# Designing a minibinder against a Mesorhizobium acetyltransferase

Target, an acetyltransferase from Mesorhizobium: MPFVPRFLQHLAGVNVGAGTKMAIQSVRTARRGHHSIGEDGIINCRFSFDRSAAQITIGRRCFIGKSHLVAAEHIRIGDDVVISWGTTIVDHNSHSLDWKQRANDVADWHQGKKNWSGVGIAPVTIEENVWIGFGVTILKGVTIGKGAVVGAASVVTKDVEPFTVVAGVPAKRVRDLSESTT

Starting binder: GDVDVDKIGEVIGEAVLALGDDPEAVIALMKSKLSPKEMKNALKIAKVAFAKYLDGLEEDDEVTNESFVKFLYKLVKKYKKSGSFEDFLKKQ

Modelled complex:
């Protein structure tokens, strides 16, 4: 996996901490919008900023495989998070549930416009030390609590409590984890 | 009185090839060889050059300090020869 050299990351205008390695598509897409990436991570995801004010914030020592972060408001990822490949995190519904409101969306896109009326938007938060498996989908408004694990191929539609394992479509609690080790 | 694009390009290339894994060291070396006005221009040139370089890459292409500097030198020659330096900067 080729990473962009450190000074060239700086030239791209990417706000990234020391020691973080970023793949080319991560650099290419992160520079398109408001972002902040902490130190000592490995970042190979693509960034989409679907509204001008959208923000994507990533903490320190994160590993993010070949995945997609899609923001209209804010996706916040804490420190020491592991996100495997093929995962999508999205903080909005993309289109209104009301078919009449979304009926012109494709025509609007042809004109370089997007009608956000009636589109559900709510920030996504991934707290520290979370592990998200491959092929996971995390939907708008979800908070994944500290130390939680999301099983591969799961669709997360609701908050995940700290130190739990969730899995499935929709994801549900599978078991509890120990917060401390003895 | 105009921008010496050859000098600036050479300084950028030398600093990146020698110190490109340390952004602060690259900046320090450039500052040691360039006036403050030249330094402003150098950063603009480097940023524009990298943006153009990056836009021309495919997902699996390798990005190295060497390949960027080769691209930078070609870009500098192209714009110096054509007299399009202001156009180069304006497309920012």
């Amino acid at each position: 996996m080729p990473f962009v050299p450190r000074f060239l990351q700086h030239l791209a205008g990417v706000n990234v901490g020391a020691g973080t390695k970023m793949a080319i598509q991560s650099v290419r897409t992160a520079r398109r919008g408001h972002h902040s990436i902490g130190e000592d991570g490995i970042i190979n995801c693509r960034f989409s900023f679907d509204r001008s004010a959208a923000q994507i914030t990533i903490g320190r020592r994160c590993f993010i495989g070949k995945s997609h972060l899609v923001a209209a408001e804010h996706i916040r990822i804490g420190d020491d998070v592991v996100i495997s490949w093929g995962t999508t995190i999205v903080d909005h519904n993309s289109h209104s549930l009301d078919w009449k409101q979304r009926a012109n969306d494709v025509a609007d896109w042809h004109q370089g416009k997007k009608n956000w009326s009636g589109v559900g938007i709510a920030p996504v938060t991934i707290e520290e030390n979370v592990w998200i498996g491959f092929g996971v989908t995390i939907l708008k408004g979800v908070t994944i609590g500290k130390g939680a694990v999301v099983g591969a191929a799961s669709v997360v539609t609701k908050d995940v409590e700290p130190f739990t394992v969730v899995a499935g479509v929709p994801a549900k609690r599978v078991r509890d984890l120990s917060e401390s080790t003895t | 009185g105009d921008v010496d694009v050859d000098k600036i390009g050479e300084v950028i290339g030398e600093a990146v090839l020698a110190l490109g894994d340390d952004p602060e060291a690259v900046i320090a070396l450039m500052k040691s060889k360039l006036s403050p006005k030249e330094m402003k221009n150098a950063l603009k040139i480097a940023k524009v050059a990298f943006a153009k370089y990056l836009d021309g890459l495919e997902e699996d292409d390798e990005v190295t300090n060497e390949s960027f500097v080769k691209f930078l030198y070609k870009l500098v020659k192209k714009y110096k020869k054509s007299g399009s330096f202001e156009d180069f900067l304006k497309k920012q």

All structures and binding outcomes here are computed predictions, not measurements.

## Mutant 1

Problem: Binder Lys47 grazes target Leu11, Glu58 grazes target Ile24 and Arg28, and Asp61 grazes target Pro2. What does p.Lys47Leu/p.Glu58Phe/p.Asp61Leu do to the starting design?

Solution: Predicted binding is far weaker, so the start remains the working design. No reliable complex emerges, and the slight original contacts do not explain why.

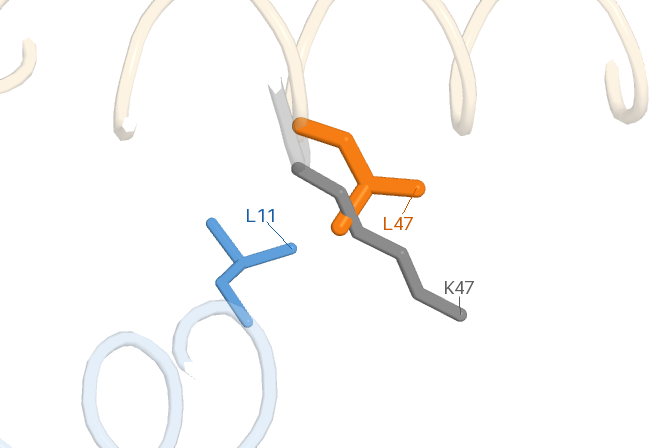
p.Lys47Leu beside target Leu11, with the old side chain gray, the new one orange and target residues blue. These views use one predicted model apiece and draw its polar contacts as dashes; the text counts only contacts that most of the models share.

## Mutant 2

Problem: Binder loop residue Glu59 packs on target Gln25 and forms a salt bridge with target Lys66, while Asn65 rests on target Pro5. How does p.Glu59Ala/p.Asn65Glu fare?

Solution: It ranks worse and is dropped. Glu65 keeps the proline contact and binder Asp21 gains a backbone hydrogen bond to target Arg6, but Ala59 only brushes target Ile24 and Gln25. Losing the salt bridge probably costs something.

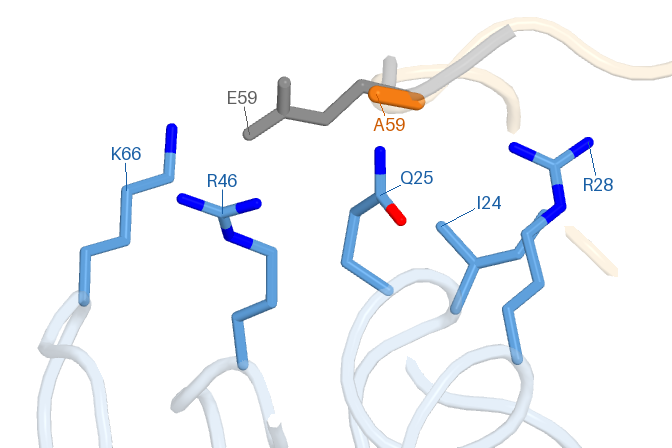
p.Glu59Ala with target Gln25 and Lys66.

## Mutant 3

Problem: Binder Phe50, in helix 3, packs on target Leu8, Leu11 and Ala12. Leu57 contacts target Ile24 and hydrogen-bonds through its backbone to target Arg28; Glu62 skims target Pro2. What follows from p.Phe50Tyr/p.Leu57Tyr/p.Glu62Trp?

Solution: Predicted affinity is much lower, and the mutant is discarded. With no trustworthy pose, crowding by the larger side chains is only a guess.

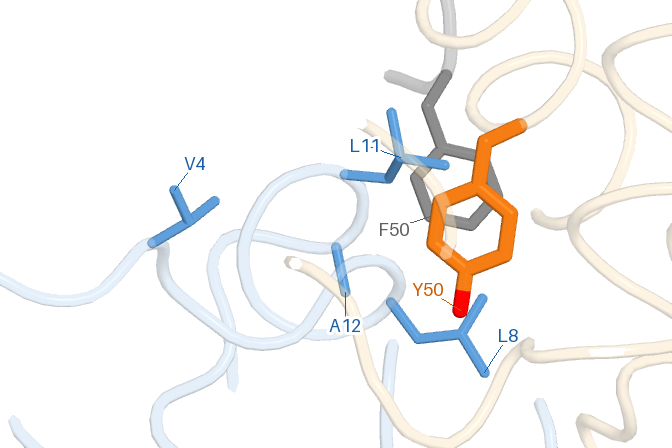
p.Phe50Tyr with target Leu8, Leu11 and Ala12.

## Mutant 4

Problem: One helical turn beyond Phe50, binder Leu54 packs on target Ile24 and Arg28, with a backbone hydrogen bond to the latter. What happens with p.Phe50Leu/p.Leu54Phe?

Solution: The modelled interaction gets stronger, and this becomes the working design. Leu50 retains phenylalanine's partners. Phe54 keeps the hydrogen bond and packs on target Val27 and Arg28, whose nonpolar surfaces may suit a broad ring.

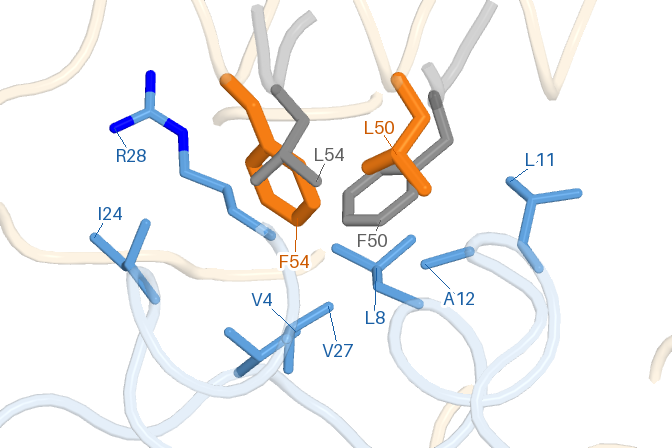
p.Phe50Leu/p.Leu54Phe with target Leu8, Leu11, Val27 and Arg28.

## Mutant 5

Problem: Binder Pro36 has no steady target contact, and Glu59 pairs with target Lys66. Does p.Pro36Asp/p.Glu59Asp make a difference?

Solution: Predicted binding is about the same, so the working design stands. Asp36 stays off the interface, while the shorter Asp59 forms a salt bridge with target Arg28 instead. One charge pair seems to replace another.

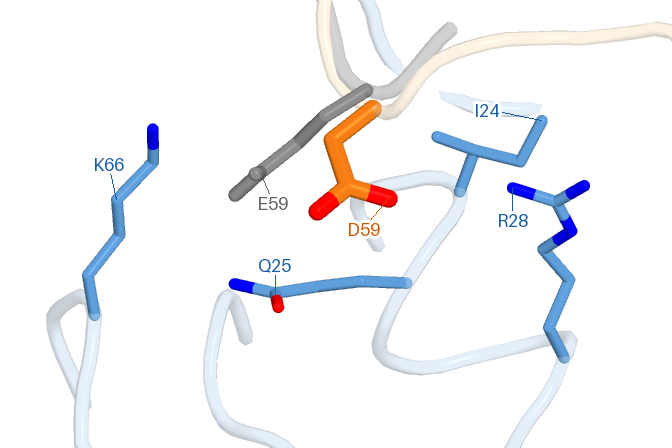
p.Glu59Asp with target Arg28 and Lys66.

## Mutant 6

Problem: Binder Lys47 now packs on target Leu11, Asp61 brushes target Pro2 and Ile24, and Phe68 in helix 4 meets target Leu8. How does p.Lys47Arg/p.Asp61Ser/p.Phe68Tyr compare?

Solution: It ranks about level and is not adopted. Arg47 and Tyr68 keep the same partners, Ser61 skims target Pro2, and binder Glu62 packs on that proline. Preserving the long positive chain and the aromatic ring probably limits the effect.

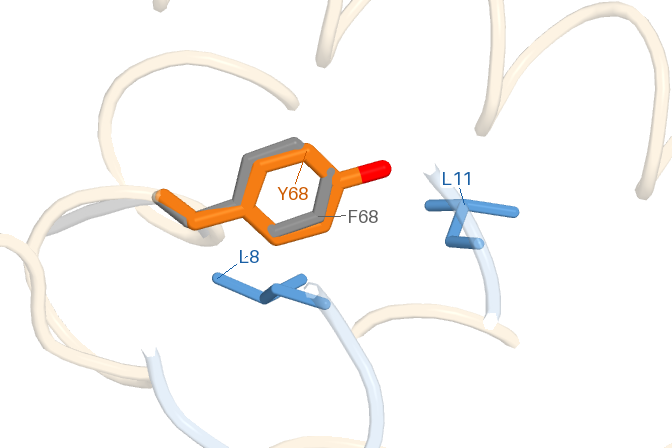
p.Phe68Tyr with target Leu8 and Leu11.

## Mutant 7

Problem: Binder Val11 makes no lasting target contact. Pro23, in helix 2, meets target Arg6, Phe7 and His10, and Leu50 covers target Leu8, Leu11 and Ala12. What comes of p.Val11Ala/p.Pro23Ile/p.Leu50Phe?

Solution: This is a better predicted binder, and all three mutations carry forward. Ala11 stays clear of the target, Ile23 packs on target Arg6 and His10, and Phe50 keeps leucine's partners. Binder Ile27 loses target Phe7, and Lys47 loses target Leu11. The restored ring may fill its patch better, but the contacts show no clear gain.

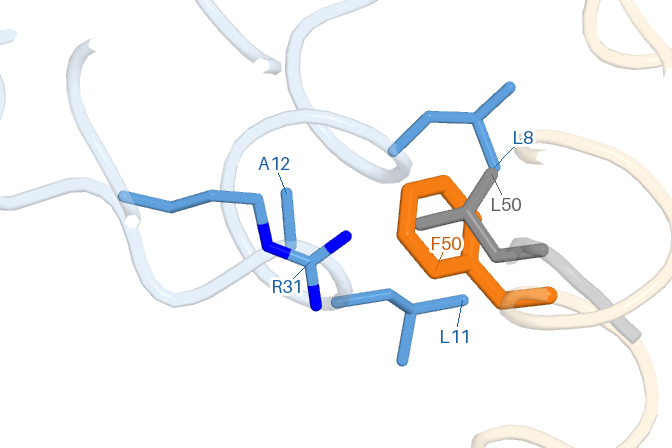
p.Leu50Phe with target Leu8, Leu11 and Ala12.

## Mutant 8

Problem: Binder Leu57 lies against target Ile24, its backbone bonded to target Arg28, and Phe68 covers target Leu8 and Leu11. What is the effect of p.Leu57Val/p.Phe68Leu?

Solution: The modelled interaction gets much weaker, and neither mutation is kept. Val57 holds the hydrogen bond but loses target Ile24; Leu68 touches target Phe7 and Leu8 but leaves Leu11. The smaller side chains probably underfill their sites.

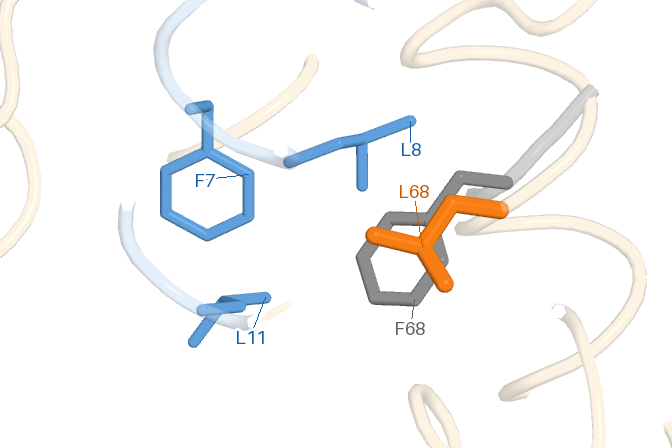
p.Phe68Leu with target Phe7, Leu8 and Leu11.

## Mutant 9

Problem: Binder Phe50 sits on the target's Leu8–Leu11–Ala12 patch and Leu57 on target Ile24, while Asp61 and Glu62 skim target Pro2. Where does p.Phe50Val/p.Leu57Glu/p.Asp61Ile/p.Glu62Ile rank?

Solution: It ranks far worse and is set aside. No dependable pose is found. Shrinking one hydrophobic contact and charging another could both contribute.

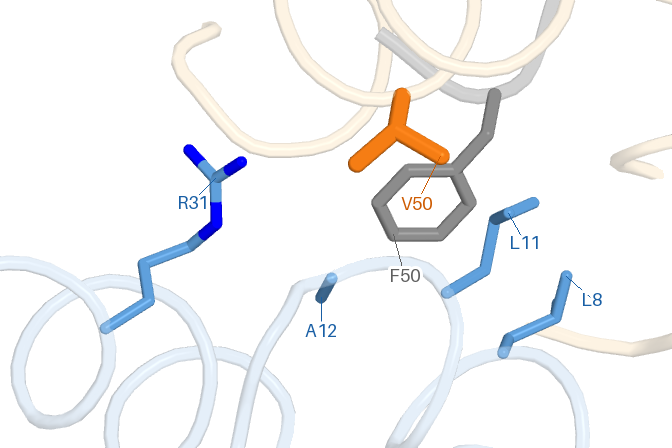
p.Phe50Val with target Leu8, Leu11 and Ala12.

## Mutant 10

Problem: Binder Val26 packs on target Phe7, and Ala46 just reaches target Leu11. What does p.Val26Tyr/p.Ala46Asp do?

Solution: Predicted affinity hardly moves, and the working design stays. Tyr26 retains target Phe7 and Asp46 packs on target Leu11. Binder Phe68 gains target Phe7, while Ile23 loses target Arg6. Gains and losses may cancel.

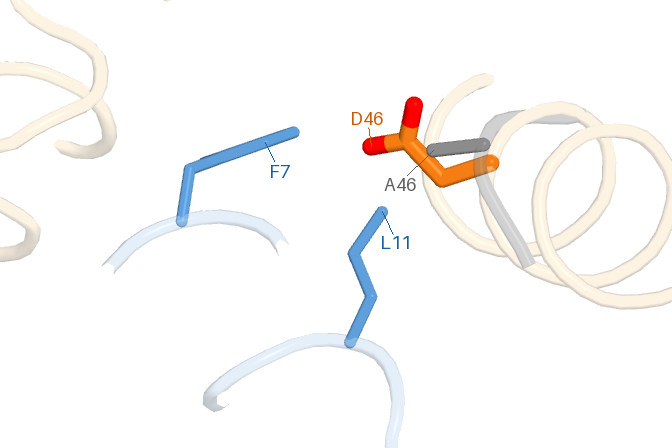
p.Ala46Asp with target Phe7 and Leu11.

## Mutant 11

Problem: Binder Ala18, Ile27, Lys52 and Glu66 all lack steady target contacts. What should we expect from p.Ala18Glu/p.Ile27Leu/p.Lys52Ile/p.Glu66Lys?

Solution: Predicted binding is stronger, making this the working design. Of the new residues only Leu27 reaches the target, packing on Phe7, and binder Val63 shifts from target Pro5 to Val4. Leucine's branching may fit the ring better, though the other mutations could help indirectly.

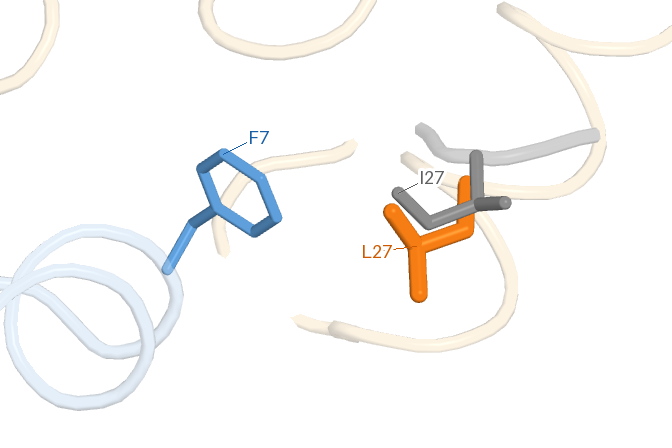
p.Ile27Leu with target Phe7.

## Mutant 12

Problem: Binder Phe50 covers target Leu8, Leu11 and Ala12, and Glu58 grazes target Ile24. How does p.Phe50Met/p.Glu58Tyr perform?

Solution: It is a much poorer predicted binder and is dropped. Met50 keeps the same partners, Tyr58 only brushes target Ile24 and Arg28, and binder Val63 loses target Val4. Flexible methionine may fit less snugly than a ring, but the contacts hardly explain so large a fall.

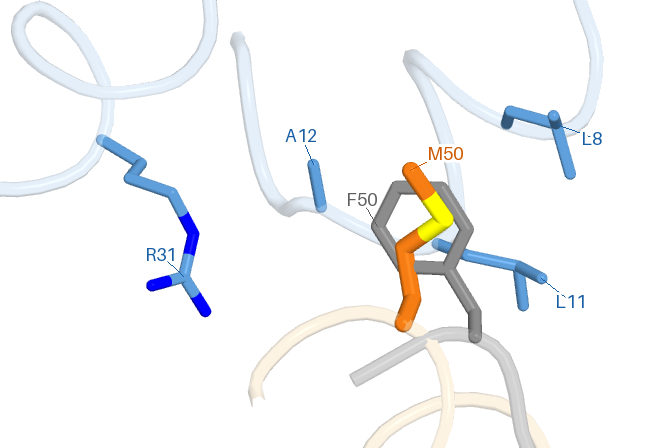
p.Phe50Met with target Leu8, Leu11 and Ala12.

## Mutant 13

Problem: Binder Ile23 meets target Arg6, Phe7 and His10, Phe50 occupies its usual patch, and Phe54 now spans target Val4, Ile24, Val27 and Arg28. What results from p.Ile23Pro/p.Phe50Leu/p.Phe54Leu?

Solution: Predicted affinity is lower, so the working design holds. Pro23 and Leu50 keep their partners, but Leu54 retains only the backbone hydrogen bond to target Arg28. Binder Glu59 loses target Gln25, while Lys47 and Val63 regain target Leu11 and Pro5, respectively. Lost packing at 54 is a plausible cause.

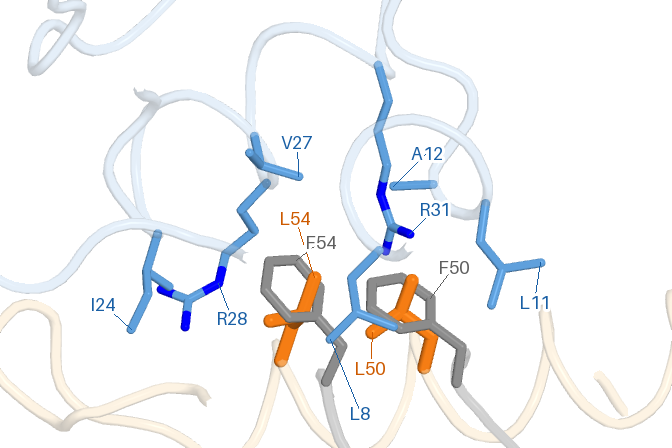
p.Phe50Leu/p.Phe54Leu with target Leu8, Leu11, Ile24, Val27 and Arg28.

## Mutant 14

Problem: Binder Asp22 skims target Arg6, Glu62 has no steady contact, and Phe50 and Phe68 share target Leu8 and Leu11. What happens with p.Asp22Glu/p.Phe50Tyr/p.Glu62Ile/p.Phe68Tyr?

Solution: The mutant ranks far worse and is discarded. Both tyrosines keep their packing, and Tyr50 hydrogen-bonds to the backbone of target Leu8. Glu22 loses touch, Ile62 grazes target Pro2, and binder Leu27 and Val63 lose target Phe7 and Val4, respectively. Since mutant 6 tolerates Tyr68, the hydroxyl at 50 is a likelier, though unproven, source of strain.

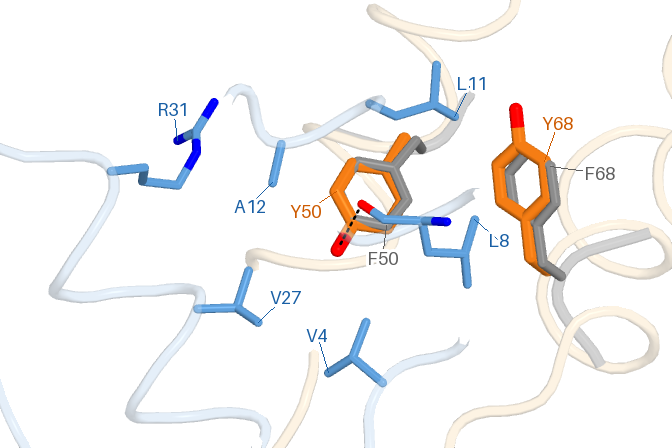
p.Phe50Tyr/p.Phe68Tyr with target Leu8, Leu11 and Ala12.

## Mutant 15

Problem: Binder Ile23 packs on target Arg6, Phe7 and His10, and Phe50 on target Leu8, Leu11 and Ala12. How does p.Ile23Leu/p.Phe50Leu compare?

Solution: Predicted binding is much weaker, and both mutations are dropped. Leu50 keeps its partners, but Leu23 loses target Arg6. Binder Gly20 loses its hydrogen bond to target Phe7, Leu27 leaves that ring, and Val63 trades target Val4 for Pro5, although Lys47 gains target Leu11. Leu50 works in mutant 4, so Leu23 may be disturbing the grip around target Phe7.

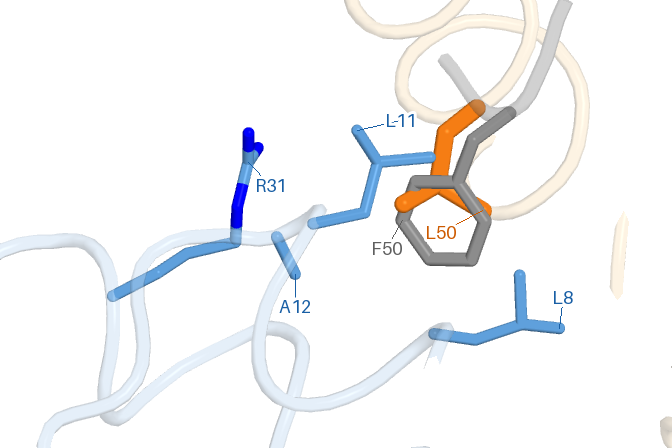
p.Phe50Leu with target Leu8, Leu11 and Ala12.

## Mutant 16

Problem: Binder loop residue Gly20 makes a backbone-to-backbone hydrogen bond with target Phe7, and Phe68 packs on target Leu8 and Leu11. What does p.Gly20Asn/p.Phe68Met bring?

Solution: Predicted affinity is far lower, and the working design is retained. No credible pose remains. A side chain at 20 could hinder the close backbone approach, and methionine may replace the ring poorly.

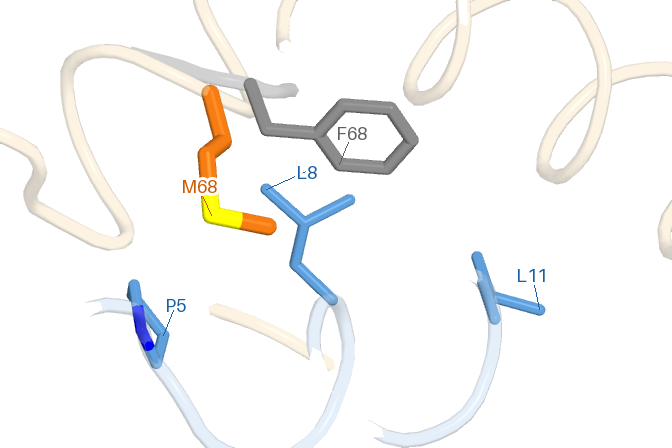
p.Phe68Met with target Pro5, Leu8 and Leu11.

## What the target wants

Mutant 11 is the best design, ranking far better than the start with a confidently predicted interface: GDVDVDKIGEAIGEAVLELGDDIEAVLALMKSKLSPKEMKNALKIAKVAFAIYFDGLEEDDEVTNKSFVKFLYKLVKKYKKSGSFEDFLKKQ

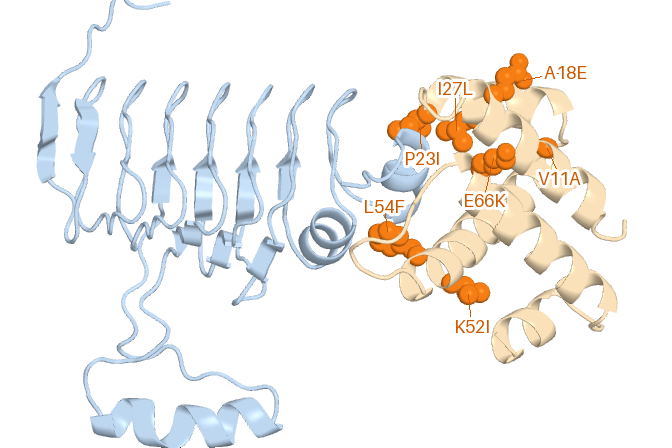
The final complex, with the target pale blue, the binder pale orange and side chains that differ from the start as orange spheres.

The predictions favor hydrophobic cover for the target's Phe7, Leu8, Leu11 and Ala12. Binder Val16, Ile23, Val26 and Leu27 surround target Phe7, while Gly20 bonds to its backbone. Phe50 and an aromatic ring at 68 cover the target leucines, with Ala46 alongside.

Nearby, they favor binder Phe54 across target Val4, Ile24, Val27 and Arg28, and Leu57 on target Ile24, both bonding to Arg28 through their backbones. Position 59 seems to need an acid; the final Glu59 pairs with target Arg46 and Lys66. Binder Val63 and Asn65 cover the target's N-terminal loop.

The predictions disfavor binder variants with tyrosine, valine or methionine at 50, replacements for Leu57 or Gly20, leucine at 23, alanine at 59, or a nonaromatic residue at 68. Every mutant combines several changes, so these preferences remain inferences.